The target is a BspA family leucine-rich repeat surface protein from Corethron hystrix, or possibly one domain of it. The site is a run of loops toward the end of its chain, and the binder is a 76-residue minibinder.

Target sequence: MLDTSCFKTDELKTARDEWFDDQEDAEDEYGPIGEWKFCDGTSFSKLFEERDRFNEDISGWDVGGVTSMSDMFDKADLFNQDLSGWNVKNVLNMHRMFSDASFNQNLSEWDVS

Starting binder: QKGKPVDVDKVKKAIKKKFGKNKQHYILAKIMLENAEKKGLTEEEFLKRFEKALDKFIDDEEEKKSMFEFIKDVLK

In silico complex, binder last:
Amino acid sequence: MLDTSCFKTDELKTARDEWFDDQEDAEDEYGPIGEWKFCDGTSFSKLFEERDRFNEDISGWDVGGVTSMSDMFDKADLFNQDLSGWNVKNVLNMHRMFSDASFNQNLSEWDVS
Amino acid sequence: QKGKPVDVDKVKKAIKKKFGKNKQHYILAKIMLENAEKKGLTEEEFLKRFEKALDKFIDDEEEKKSMFEFIKDVLK
């Protein structure tokens, strides 16, 4: 398995927890968070839920294989990065993705139908 | 034939007034309206797509129905 090629769901959640615990160590191990890569079928469910100060630039993420973003930014009070470039056509679940968030970016390019 | 493009500005104003404090509902409406304007969707095409998108964004059946009926009423 090529761990440097993409995160699966459990690996992603572990890397996320380490990033919030010690950002420099996580960056040394996994690279800058904006450069993370994700395997097809990975879930972003609750990834940054209640992370009220998270506002890192993840606009460059390739999310084309992601299947769920439910609660991803629920109660993420400060997050407001430009996600308009994300290809979300394969995402099946966005329930409460931006619930109780201050997010205010133009997402007109998203295909959610 | 009722092939008129959706009046995006009318719906945006109504959604901001009705759902301005509910970011999830407001964000969904903005995405769908701006996409519909870009693609030149008729009101009928917009409403079909909007109903499907509600399933992706909102899990509460009464909230989905309420939002869908509100949008339909605004477009009358």

Every structure and every effect on binding described here is computed, not measured. Each design is compared with the parent sequence, meaning the best one so far.

What happens to binding with glycine in place of the binder's Ala53 and phenylalanine in place of Asp59? Ala53 rests against the target's Val112, while Asp59, in a loop, lies against His95 and forms a salt bridge with Arg96. Predicted binding is about unaltered, so the parent stays. Gly53 only grazes the target, and Phe59 keeps His95 but loses the salt bridge, which may therefore be dispensable.

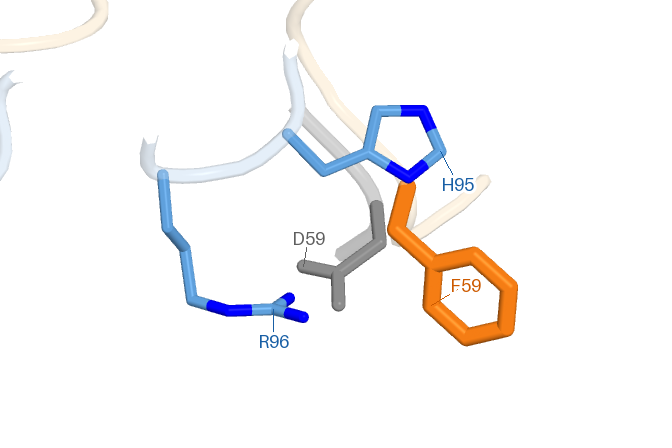
Phenylalanine in place of Asp59, with the old side chain gray, the new one orange and the target's His95 and Arg96 blue. Dashes in these pictures mark polar contacts in a single prediction; some don't hold up in repeat predictions, and the text doesn't count them.

Is the binder better with leucine in place of Lys30, glutamine in place of Met32 and methionine in place of Phe57? The first two, on helix 2, hardly reach the target; Phe57, on helix 3, packs against its Met94 and Val112. No, it is predicted to bind worse, and no reliable pose emerges. Losing the rigid ring is a plausible cause, though three swaps share the result.

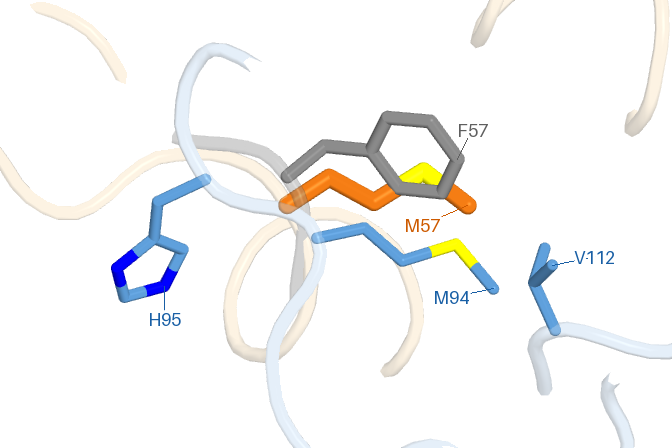
Methionine in place of Phe57, beside the target's Met94, His95 and Val112.

Is affinity gained or lost with serine in place of Lys23 and arginine in place of Ala53? Lys23 brushes the target's Phe98, Ala101 and Phe103, and Ala53 meets Val112. Predicted affinity falls sharply, and the binder's placement is uncertain. A long, charged arginine may fit poorly against valine, but the serine could also be responsible.

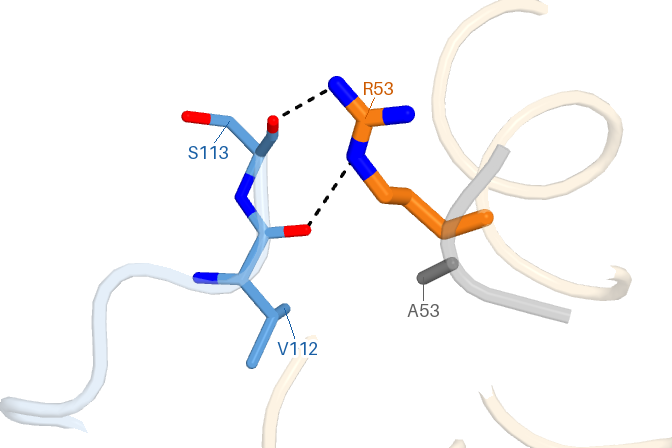
Arginine in place of Ala53, near the target's Val112 and Ser113.

What is the effect of methionine in place of Leu28 and serine in place of Ala29? Both sit on helix 2 without lasting contact with the target. Modelled binding improves, and this design becomes the parent sequence. Neither new residue holds a steady contact, and the binder's Ala53 loses its hold on the target's Val112, so the contacts do not explain the gain.

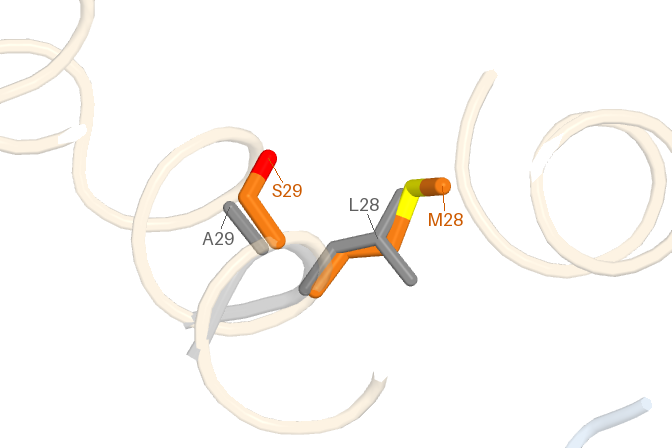
Methionine in place of Leu28 and serine in place of Ala29, with no target residue close enough to show.

Would you agree that valine in place of Ile31 makes a better binder? Ile31, on helix 2, packs against the target's Leu107 and Trp110. The prediction disagrees: it binds worse. Valine keeps Leu107 but loses Trp110. Being one carbon shorter, it probably cannot span this hydrophobic patch.

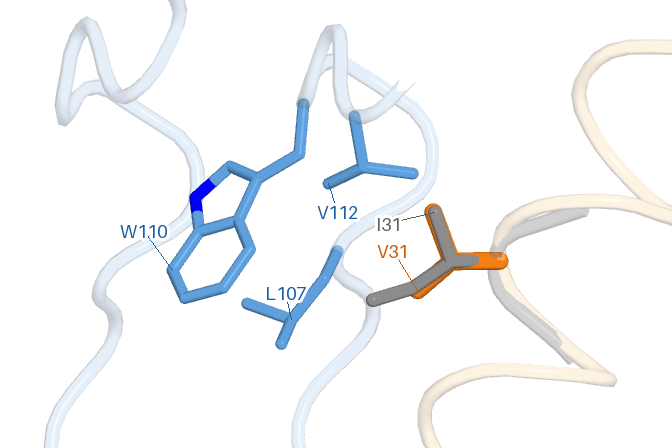
Valine in place of Ile31, with the target's Leu107, Trp110 and Val112.

Does asparagine in place of Phe57 raise or lower affinity? The ring sits against the target's Met94 and Val112. Computed affinity drops steeply, leaving no trustworthy pose. This single swap shows that the position matters, presumably because a small polar amide cannot cover two greasy side chains.

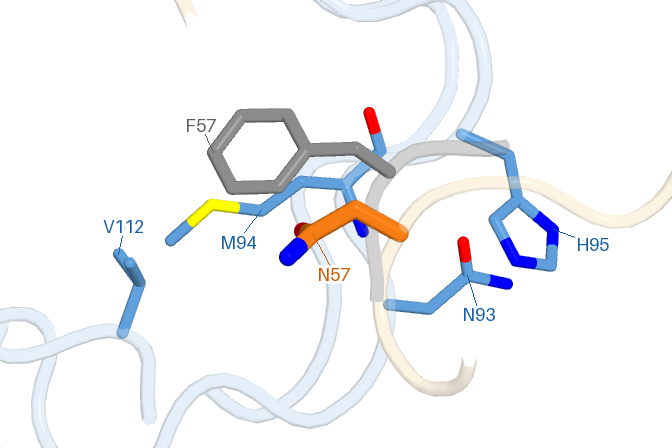
Asparagine in place of Phe57, overlaid on the parent's pose beside the target's Asn93, Met94, His95 and Val112.

How does binding respond to aspartate in place of Gln24, isoleucine in place of Lys56 and asparagine in place of Asp59? Gln24, on helix 2, hydrogen-bonds to the target's backbone at Met94, Met97 and Phe98. Lys56, on helix 3, bonds to the backbone at Val91, Met94 and His95, and Asp59 pairs with Arg96. Predicted binding suffers. Asp24 loses the Met94 bond, Ile56 loses those to Val91 and His95, and Asn59 loses the salt bridge. The thinner polar network may be the cause, with no single swap isolated.

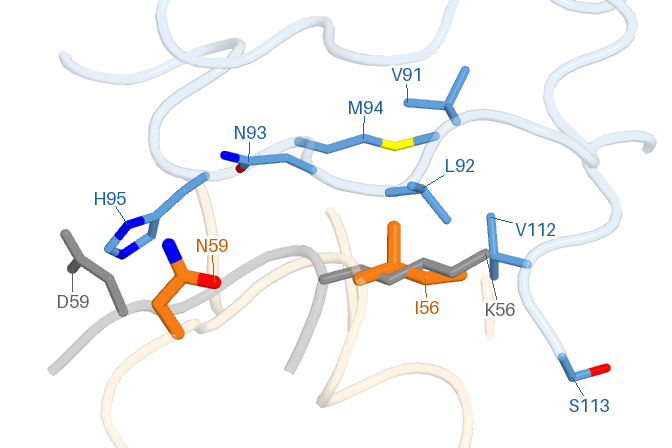
Isoleucine in place of Lys56 and asparagine in place of Asp59, with target residues including Val91, Met94, His95 and Val112.

Do tyrosine in place of Gln24, lysine in place of Glu34 and asparagine in place of Asp59 make a better binder? Gln24 bonds to the target's backbone, Glu34 rests on its Ser108, and Asp59 pairs with its Arg96. No, the design is expected to bind far worse, and its pose is unresolved. Tyrosine may be too bulky for the glutamine's niche, although the two charge changes could contribute.

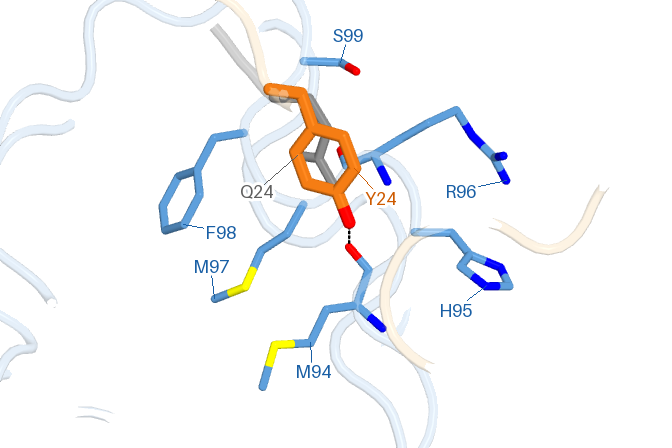
Tyrosine in place of Gln24, beside the target's Met94 through Ser99.

Which way does affinity move with leucine in place of Phe57? Again, the ring's partners on the target are Met94 and Val112. The design loses predicted affinity. Leucine reaches only Met94; elsewhere the binder's Met28 gains contact with Met94 and Phe98, while its Arg49 leaves Ser113. Hydrophobic character alone seems insufficient without the ring's size and shape.

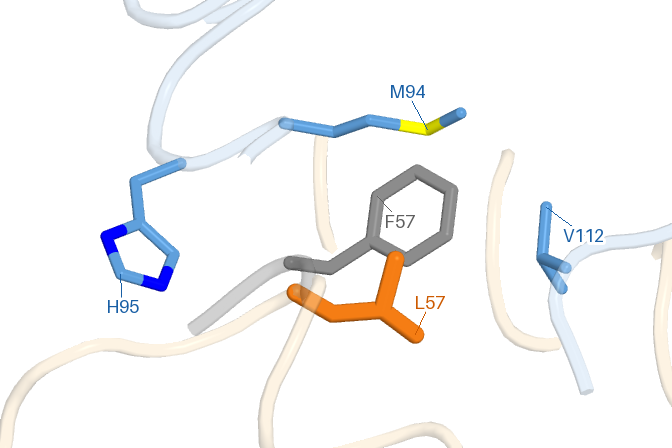
Leucine in place of Phe57, with the target's Met94, His95 and Val112.

How would you describe the effect of valine in place of Leu33? This helix 2 residue has no regular partner on the target. The computed effect is favourable, and Val33 joins Met28 and Ser29 in the parent sequence. Valine has no regular partner either, so the contacts offer no explanation.

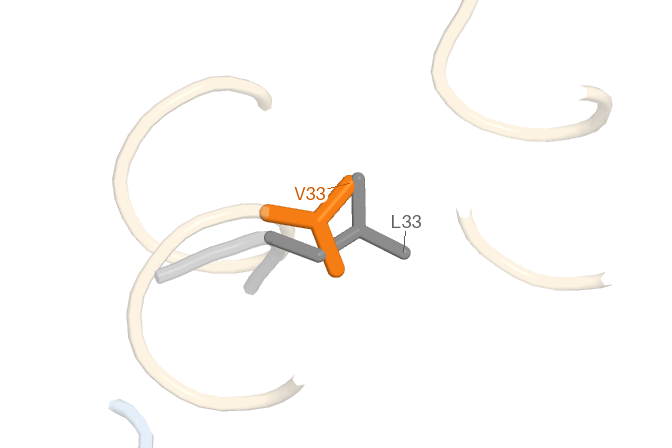
Valine in place of Leu33, with no target residue near enough to draw.

Is a design with asparagine in place of Gly3 and isoleucine in place of Met32 a better binder? Gly3 lies in a loop with no steady target contact, and Met32 skims the target's Val112 and Ser113. No, it is predicted to be about equal, and the parent stays. Asn3 gains no contact and Ile32 only brushes Val112, so the interface probably changes little.

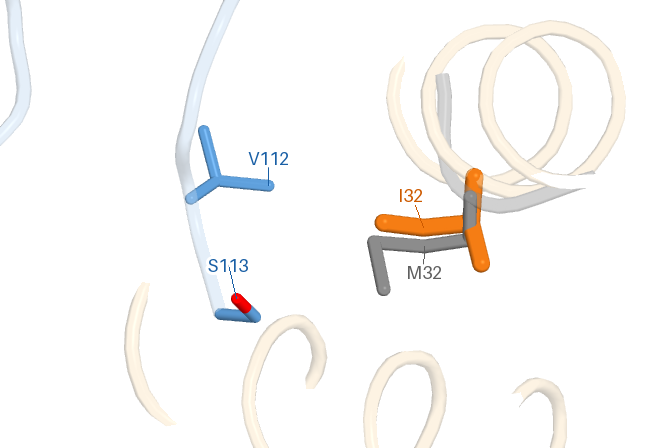
Isoleucine in place of Met32, near the target's Val112 and Ser113.

Does glutamate in place of Gln24 add affinity or cost it? Gln24 lies against the target's Arg96 and bonds to the backbone of Met94, Met97 and Phe98. It costs affinity in the model. Glutamate gains a bond to Ser99, and the binder's Ala53 regains Val112, but the Met94 bond disappears, as it does with aspartate. An amide can donate a hydrogen bond to a backbone carbonyl and a carboxylate cannot, which likely explains the preference.

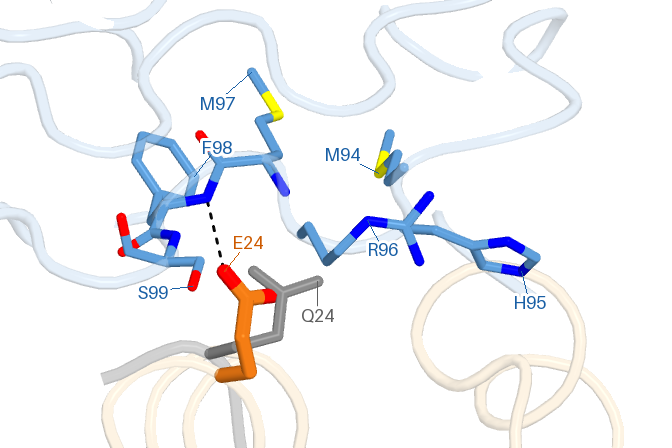
Glutamate in place of Gln24, alongside the target's Met94 through Ser99.

What follows from histidine in place of Met32, leucine in place of Glu34 and arginine in place of Lys38? Met32 is marginal to the interface, Glu34 touches the target's Ser108, and Lys38 bonds to Ser108 and forms a salt bridge with Glu109. Predicted binding suffers badly, with no dependable pose. Leucine may suit this polar edge poorly, and arginine keeps the charge but changes its geometry; the three effects cannot be separated.

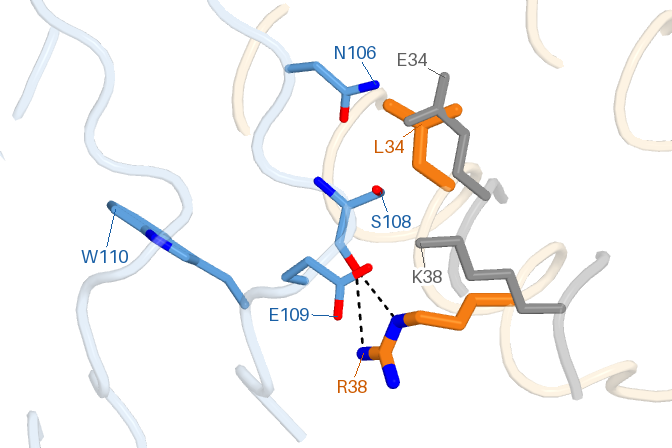
Arginine in place of Lys38 and leucine in place of Glu34, with the target's Asn106, Ser108, Glu109 and Trp110.

Does the binder improve with valine in place of Ile31, threonine in place of Glu34 and serine in place of Asn35? Ile31 covers the target's Leu107 and Trp110, Glu34 touches Ser108, and Asn35 bonds to the Ser108 backbone. No, modelled binding is much worse. Thr34 still meets Ser108, but Val31 again misses Trp110 and Ser35 has no lasting contact. Valine alone costs less, suggesting that the other shortened side chains add to the loss.

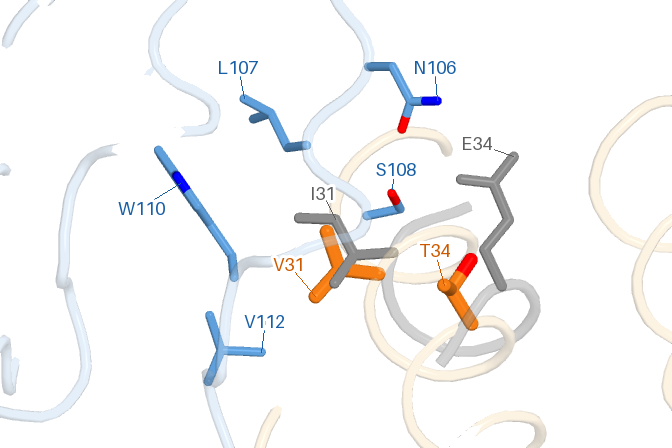
Valine in place of Ile31 and threonine in place of Glu34, near target residues including Leu107, Ser108 and Trp110.

Is affinity higher or lower with glutamate in place of Asp55? This helix 3 residue bonds through its backbone to the target's His95. Neither: predicted affinity is about unchanged, and the parent stays. The bond persists, probably because it does not depend on side-chain length.

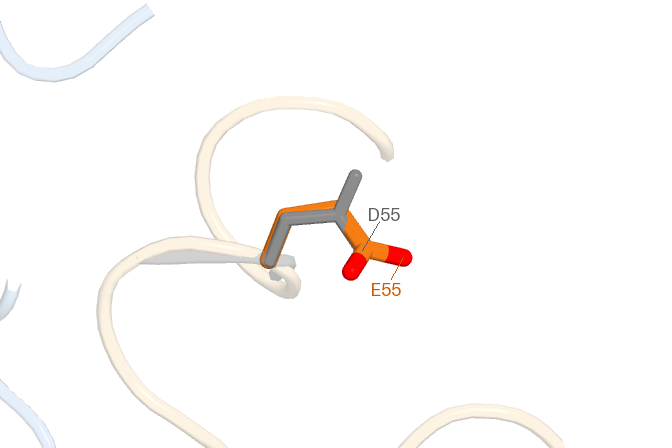
Glutamate in place of Asp55, with no target residue close enough to be drawn.

How is binding affected by arginine in place of both Glu34 and Lys52, plus glutamine in place of Phe57? Glu34 meets the target's Ser108, Lys52 grazes Ser113, and Phe57 covers Met94 and Val112. The computed effect is strongly unfavourable, and no clear pose is found. Glutamine plausibly repeats the problem of asparagine at position 57, though the arginines may contribute.

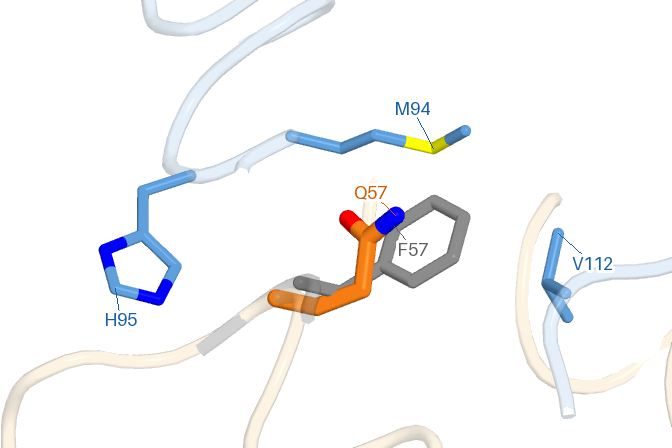
Glutamine in place of Phe57, beside the target's Met94, His95 and Val112.

Would aspartate in place of Gln24 and glutamine in place of Ile31 beat the parent? Gln24 bonds to the target's backbone, and Ile31 packs against its Leu107 and Trp110. No, the design is predicted to bind far worse and cannot be placed with confidence. Both positions are sensitive on their own, so helix 2 may be losing a polar and a hydrophobic anchor together.

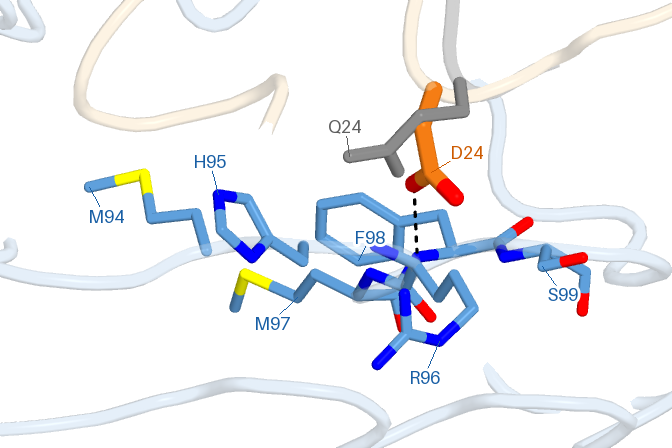
Aspartate in place of Gln24, next to the target's Met94 through Ser99.

Does affinity rise or fall with isoleucine in place of Met32, glutamine in place of Asn35 and glutamate in place of Asp55? Met32 skims the target's Val112 and Ser113, Asn35 bonds to the Ser108 backbone, and Asp55 bonds through its own backbone to His95. Predicted affinity rises, and all three swaps are kept. Gln35 packs against Ser108 and bonds to the backbone of both Ser108 and Trp110. The binder's Glu34 gains a bond to Asn106, while its Arg49 leaves Ser113. Ile32 and Glu55 appear in earlier neutral designs, so glutamine's longer reach is a plausible reason, though it is never tested alone.

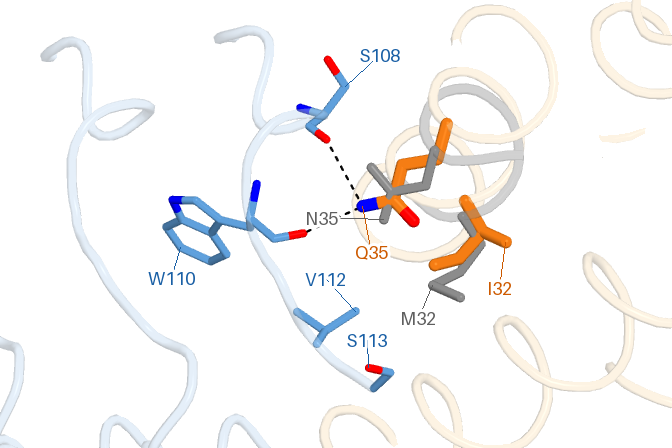
Glutamine in place of Asn35 and isoleucine in place of Met32, with the target's Ser108, Trp110, Val112 and Ser113.

This design is the best overall, carrying Met28, Ser29, Ile32, Val33, Gln35 and Glu55. It is predicted to bind far better than the starting binder, with a confidently modelled interface.

Final binder: QKGKPVDVDKVKKAIKKKFGKNKQHYIMSKIIVEQAEKKGLTEEEFLKRFEKALEKFIDDEEEKKSMFEFIKDVLK

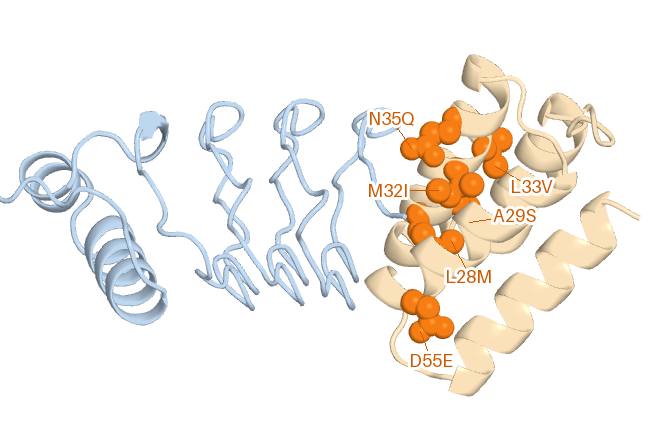
The final complex, with the target pale blue, the binder pale orange and side chains that differ from the start as orange spheres.

Against this target, the predictions favour hydrophobic anchors surrounded by hydrogen bonds to exposed loop backbone. The binder's position 57 wants phenylalanine against the target's Met94 and Val112, position 31 wants isoleucine against Leu107, and position 24 wants glutamine's neutral amide for the backbone at Met94, Met97 and Phe98. With less direct evidence, they favour Gln35 reaching the target's Ser108 and Trp110, Glu34 bonding to Asn106, Lys38 pairing with Glu109, and Lys56 bonding to Val91. The binder's Lys23 and Ile27 cover the target's Phe98, and position 55 accepts either acidic residue. Swaps without direct contacts, like those at binder positions 28, 29 and 33, can also help. The predictions argue against smaller or polar side chains at 31 and 57, an acid at 24 and, more tentatively, a short side chain at 35 or a bulky, charged one at 53.